# Substitutions in a nanobody designed against proteinase inhibitor I36 SMPI

The target was proteinase inhibitor I36 SMPI from Streptomycetaceae.

Target sequence: MRTTTPATMLTAATLAAATVLLPTAAPAAGAAAVPRGTCGPGELCLWGKPDYRGARQTHELFRVEIQNCVPLPPGTDAQSLVNRLGRPVTTYQSDECEETGEFETYPGDGTWIPQSPHRVRAFKVWER

Starting nanobody, numbered sequentially along the chain: QVQLVESGGGLVQAGGSLRLSCAASGRTDGIYTMGWFRQAPGKERDIVAAIMGSDGSTYYADSVKGRFTISRDNAKNTVYLQMNSLKPEDTAVYYCNAFFRYSGGKRMETSWGQGTQVTVSS

In silico complex, binder last:
């Protein structure tokens, strides 16, 4: 009246084999990759790393208030940019567009900056 | 002001090489970036390569990496684009560009060359 062991053994065997599950994660499908540094007309494009790498964010001219501070989403910054807004843009290290930190103003007629001189936390778009 | 003068374009067979030059003159001490852009017919102007004035680090578009080399001769304020293993897809007008800021200035400015044609035939 003591051999309750049988119930336990089954488990292991079979399932161990299943554990090796399987399937290696497929590599991320190579959907047609968007070329690095792509930025459409009327857009300001920012990337989290230099050389247009990392998380990309895009800001369209018609969605930003001219001459007002536009902070990047909390917890994000940028280290490379393309300005195709058709307007000058100032980028700021300050997330409040304070000029006590680093800032730089780029022309509106097409700016490609592979390495920003500071981490960008906010920007302003100027009329001219 | 920074003036840019390009040279070195021309017609070349696929697989061949060309070297573009861009001489900068004027107030060159404020140059932040010099680089090369290209525009093929019916396409938008795209960056090809750039070199940073601060530390000489370089950027290359994916389509040219490993085939093109940008370099700078500081004594001549000249930037070069060595283009090897040329393909018909490299056919475009190539423009030199500089971003610069004068001491005391608040805004970067840009200057463009007039462009030089590169044609790669098959």
């Amino acid at each position: 009246m003591r051999t309750t062991t049988p119930a336990t053994m089954l488990t292991a065997a079979t399932l161990a084999a299943a554990t090796v599950l399987l399937p290696t994660a497929a590599p991320a499908a190579g959907a047609a990759a968007v070329p690095r540094g792509t930025c459409g007309p009327g857009e300001l494009c920012l990337w989290g790393k230099p050389d247009y790498r990392g998380a990309r964010q895009t800001h369209e001219l018609f969605r930003v208030e001219i001459q007002n501070c536009v902070p990047l989403p909390p917890g994000t910054d940028a280290q490379s940019l393309v300005n195709r807004l058709g307007r000058p843009v100032t980028t700021y290290q300050s997330d409040e567009c304070e000029e006590t930190g680093e800032f730089e103003t780029y022309p509106g007629d097409g700016t490609w900056i592979p390495q920003s001189p500071h981490r960008v936390r906010a920007f302003k778009v100027w009329e001219r | 002001q920074v003036q840019l003068v390009e040279s070195g374009g021309g017609l070349v067979q696929a697989g061949g090489s060309l070297r573009l030059s861009c001489a900068a003159s004027g107030r060159t001490d404020g140059i932040y970036t010099m680089g090369w852009f290209r525009q093929a017919p019916g396409k938008e102007r795209d960056i090809v390569a750039a070199i940073m004035g601060s530390d000489g680090s370089t950027y290359y578009a994916d389509s040219v990496k490993g085939r093109f080399t940008i370099s700078r001769d500081n004594a001549k304020n000249t930037v070069y684009l060595q283009m090897n293993s040329l393909k018909p897809e490299d056919t475009a007008v190539y423009y030199c560009n500089a971003f610069f800021r004068y001491s005391g200035g608040k805004r970067m400015e840009t200057s463009w060359g007039q462009g030089t044609q590169v044609t790669v035939s098959s």

All structures and binding effects described here were predicted by computation, not measured in a laboratory.

(1) The first variant changed binder serine 57 to asparagine in CDR2, where the serine had hydrogen-bonded to target Gln115. Predicted affinity was essentially unchanged, and the starting sequence remained the working design. The asparagine only grazed Gln115, which suggested that the hydrogen bond contributed little.

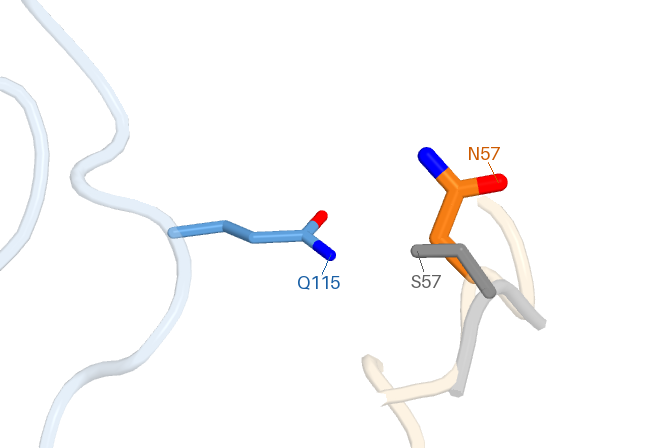
Binder serine 57 to asparagine beside target Gln115, with the old side chain in gray, the new one in orange and the target in blue. In every panel, a dashed line is a polar contact in that particular model; the text counts only contacts that most of the models share.

(2) In CDR3, binder arginine 101 to tyrosine replaced a residue that lay against target Glu104 and formed a salt bridge with it. Predicted affinity fell sharply, and the arginine was kept. The variant could not be placed reliably on the target, so its contacts were unknown. A neutral ring was probably a poor replacement for a positive charge facing the glutamate.

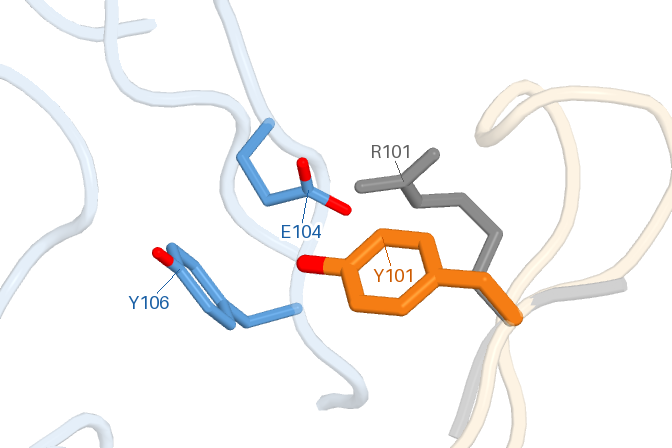
Binder arginine 101 to tyrosine, superimposed on the working design's pose, with target Glu104 and Tyr106.

(3) Binder tyrosine 59 to alanine removed a CDR2 ring that rested on target Asp51, Tyr52 and Pro114. This variant was predicted to bind far worse and was set aside. The alanine reached only Asp51, and its methyl group was probably too small to cover this patch.

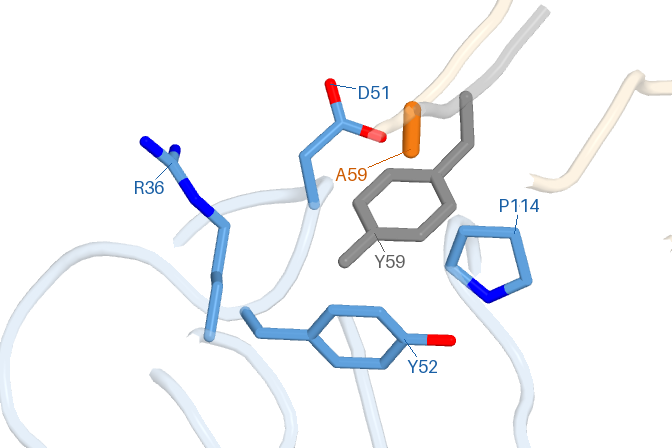
Binder tyrosine 59 to alanine, with target Arg36, Asp51, Tyr52 and Pro114.

(4) Binder lysine 106 to arginine altered a CDR3 residue in marginal contact with target Thr105. Predicted affinity rose, and the substitution entered the working design. The arginine merely brushed target Glu104 and Thr105, so the contacts did not explain the gain.

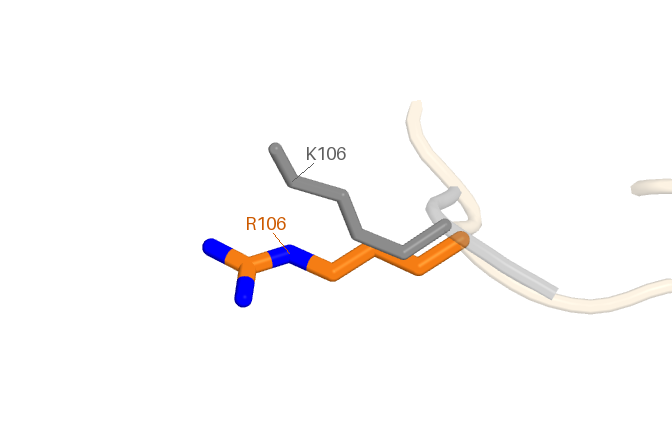
Binder lysine 106 to arginine, with no target residue near enough to be drawn.

(5) Binder phenylalanine 99 to isoleucine exchanged a CDR3 ring, seated against target Thr111 and Ile113, for a branched aliphatic side chain. The variant was predicted to bind better and became the working design. Isoleucine touched the same residues, while binder framework residue Ile47 gained contact with target Tyr52. The smaller hydrophobic group may have let the surfaces settle together more favorably.

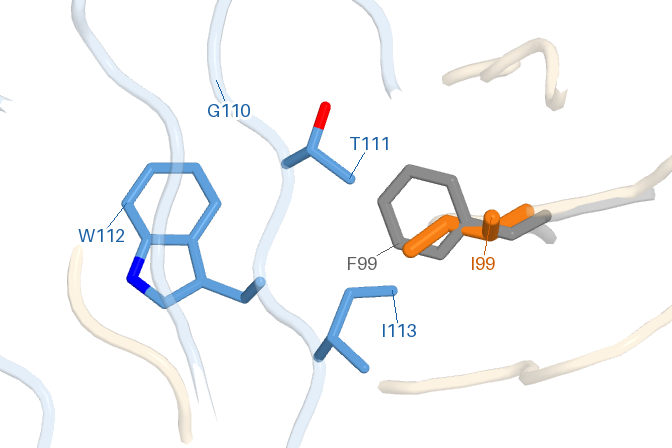
Binder phenylalanine 99 to isoleucine, with target Gly110, Thr111, Trp112 and Ile113.

(6) Binder arginine 107 to threonine shortened a CDR3 residue that leaned on target Thr105. Predicted affinity held steady, and the arginine stayed. Threonine preserved that contact and added a backbone hydrogen bond to target Glu104. Elsewhere, binder Thr33 and Arg106 gained contacts while binder Tyr59 and Ile99 lost some, and these shifts may have offset one another.

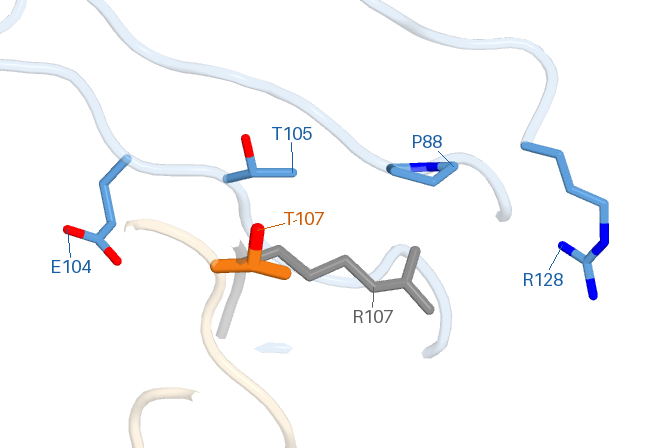
Binder arginine 107 to threonine, with target Pro88, Glu104, Thr105 and Arg128.

(7) In CDR1, binder threonine 33 to valine replaced a hydroxyl with a methyl on a residue that scarcely reached target Pro114. A rise in predicted affinity followed, and the valine was carried forward. It packed against Pro114, whose nonpolar ring probably suited it better, although binder Tyr59 lost contact with that proline. Binder Arg106 also gained a salt bridge to target Glu102, along with packing against target Phe103 and a hydrogen bond to its backbone.

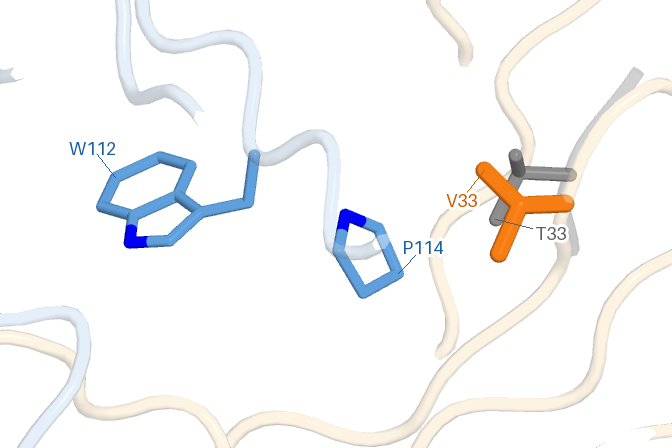
Binder threonine 33 to valine, with target Trp112 and Pro114.

(8) Binder arginine 106 to lysine restored the original residue. By now the arginine engaged target Glu102 and Phe103 and shared a backbone hydrogen bond with target Thr105. The variant was predicted to bind about equally well, and arginine was retained. Lysine kept these interactions apart from the hydrogen bond to Phe103, which may explain why arginine's earlier advantage was not seen in this background.

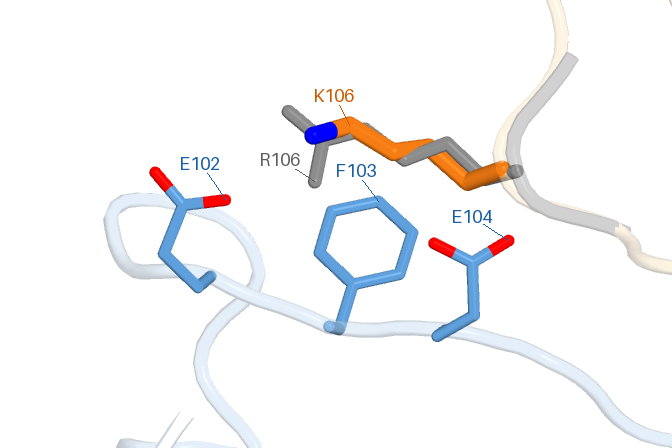
Binder arginine 106 to lysine, with target Glu102, Phe103 and Glu104.

(9) Binder threonine 110 to arginine lengthened a CDR3 residue that sat against target Thr111. There was a large fall in predicted affinity, and the threonine stayed. No dependable model of the complex emerged. One possible reason was that a long, charged side chain could not be accommodated against this target strand.

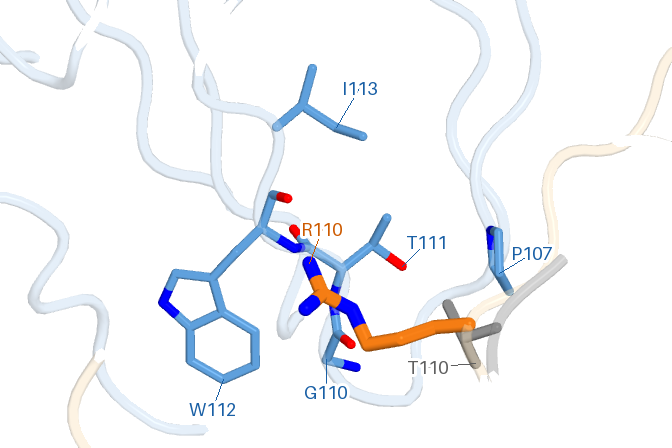
Binder threonine 110 to arginine, superimposed on the working design's pose, with target Pro107, Gly110, Thr111, Trp112 and Ile113.

(10) Binder methionine 52 to tryptophan enlarged a CDR2 residue lying against target Gln115. The variant was predicted to bind worse and was not adopted. Tryptophan touched target Pro114 and Gln115 and hydrogen-bonded to the latter. However, binder Tyr32 lost contact with target Pro117, and binder Ser57 and Arg106 lost their hydrogen bond and salt bridge, respectively. The rigid indole appeared to make its contacts at the expense of the wider fit.

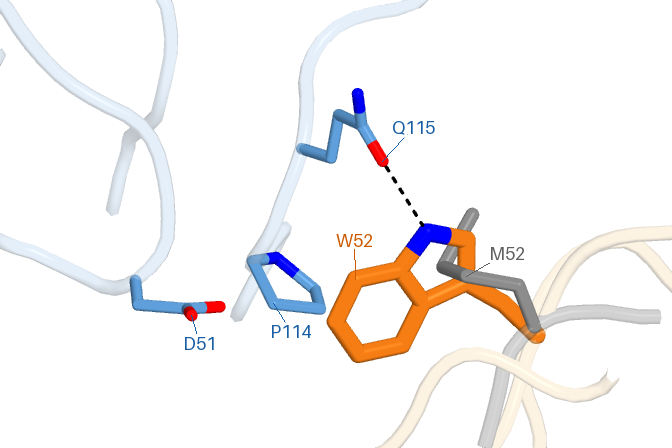
Binder methionine 52 to tryptophan, with target Asp51, Pro114 and Gln115.

(11) Binder tyrosine 32 to tryptophan altered a CDR1 residue that rested on target Pro117 and hydrogen-bonded to the backbone of target Gln115. Predicted affinity fell, so the tyrosine was kept. Tryptophan still met Pro117 but lacked the hydrogen bond. Binder Val33 also parted from target Pro114, and binder Arg106 lost its polar links to target Glu102 and Phe103. Both the missing hydroxyl and the added bulk may have contributed.

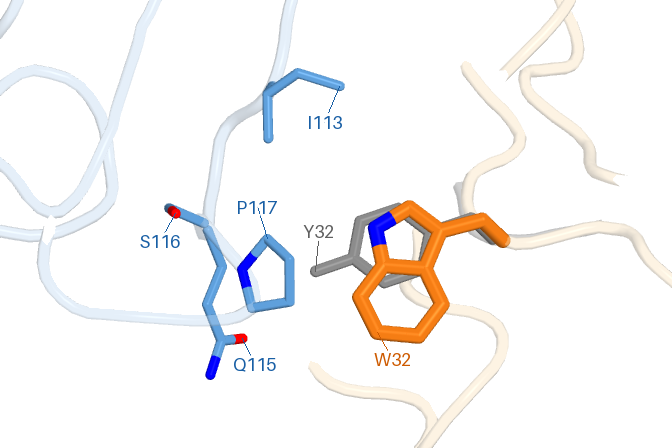
Binder tyrosine 32 to tryptophan, with target Ile113, Gln115, Ser116 and Pro117.

(12) Binder arginine 106 to tyrosine placed a neutral ring where the arginine had contacted target Glu102, Phe103 and Thr105. Little changed in predicted affinity, and the working design stood. Tyrosine only skimmed target Glu104 and Thr105, implying that the salt bridge was dispensable. New contacts, such as binder Ile47 against target Trp112, may also have compensated.

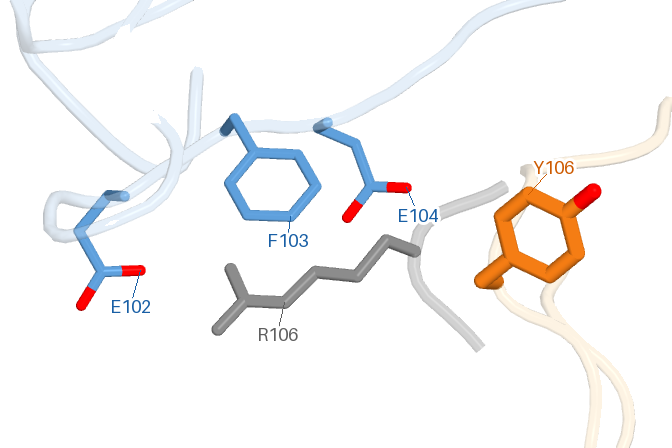
Binder arginine 106 to tyrosine, with target Glu102, Phe103 and Glu104.

(13) Binder arginine 106 to glycine removed the whole side chain that reached target Glu102 and Phe103. Predicted affinity again stayed level, and arginine remained. Glycine still hydrogen-bonded to target Thr105 through its backbone. Together with the lysine and tyrosine variants, this suggested that the side chain here mattered little in the working design, however well connected it looked.

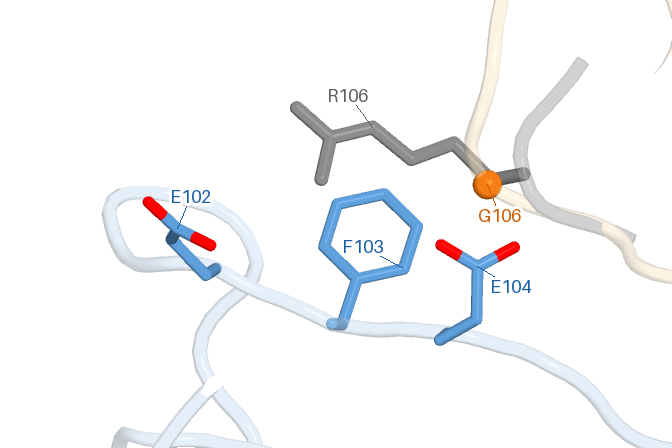
Binder arginine 106 to glycine, with target Glu102, Phe103 and Glu104.

(14) Binder tyrosine 59 to proline replaced the ring that now lay against target Asp51 and Tyr52. The variant was predicted to bind about as well and was not carried forward. Proline contacted target Asp51 and Pro114, while binder Ile47 and Met52 gained packing on target Trp112 and Pro114, respectively. Since both proline and alanine gave up Tyr52, nonpolar coverage around Pro114 may have distinguished them, although they were tried in different backgrounds.

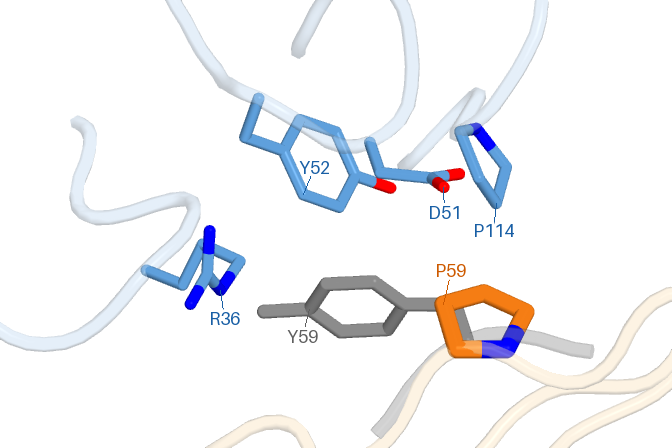
Binder tyrosine 59 to proline, with target Arg36, Asp51, Tyr52 and Pro114.

(15) Binder methionine 108 to asparagine changed a CDR3 residue that lay across target Glu104 and Tyr106 and paired its backbone with that of target Thr105. Predicted affinity fell steeply, and methionine was retained. Asparagine kept the backbone pairing and added hydrogen bonds to Glu104 and Thr105, but lost the packing, while binder Arg106 and Arg107 lost polar contacts. A short amide probably could not replace the nonpolar surface that methionine buried, despite added packing elsewhere.

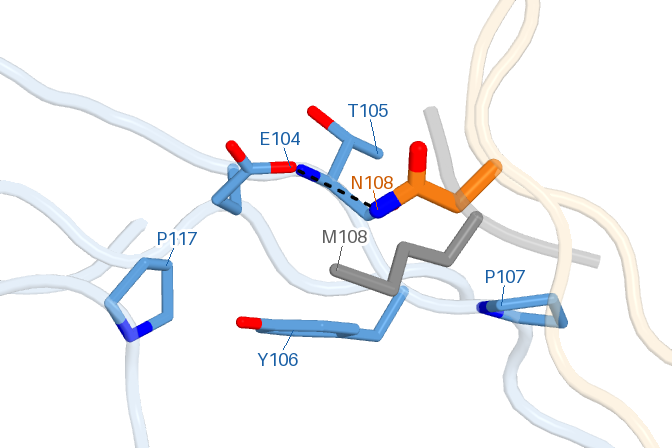
Binder methionine 108 to asparagine, with target Glu104, Thr105, Tyr106, Pro107 and Pro117.

The best design combined lysine 106 to arginine, phenylalanine 99 to isoleucine and threonine 33 to valine. It was predicted to bind far better than the starting nanobody, and its interface was modelled with confidence.

Final sequence: QVQLVESGGGLVQAGGSLRLSCAASGRTDGIYVMGWFRQAPGKERDIVAAIMGSDGSTYYADSVKGRFTISRDNAKNTVYLQMNSLKPEDTAVYYCNAIFRYSGGRRMETSWGQGTQVTVSS

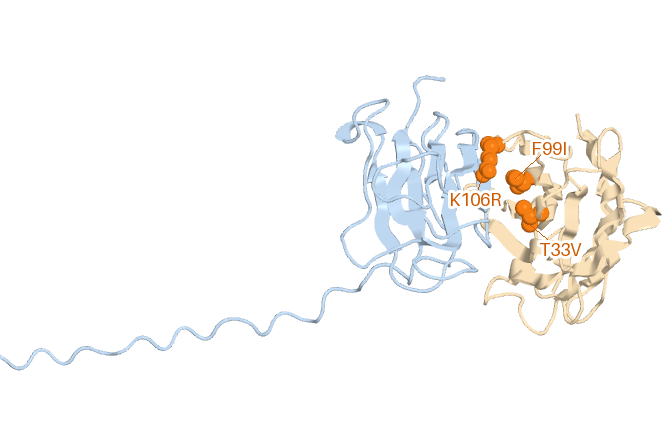
The final complex, with the target in pale blue, the binder in pale orange and the side chains that differ from the start as orange spheres.

Overall, the predictions favored moderately sized nonpolar side chains on the binder: Val33 against target Pro114, Ile99 against target Ile113, and Met108 across target Glu104 and Tyr106. They also favored a positive binder Arg101 opposite target Glu104, and binder Tyr32, which combined packing on target Pro117 with a hydrogen bond to the target backbone. Binder position 59 accepted tyrosine or proline but not alanine. Binder positions 57 and 107 tolerated the substitutions tried, as did 106 once Ile99 and Val33 were present. The framework contacts, including binder Phe37 on target Trp112 and salt bridges to target Arg36 and Arg84, were not tested.

In the binder, the predictions argued against tryptophan at 32 or 52, arginine in place of the small Thr110, neutral tyrosine at 101 and polar asparagine at 108. Extra hydrogen bonds did not raise predicted affinity when they came at the cost of existing packing.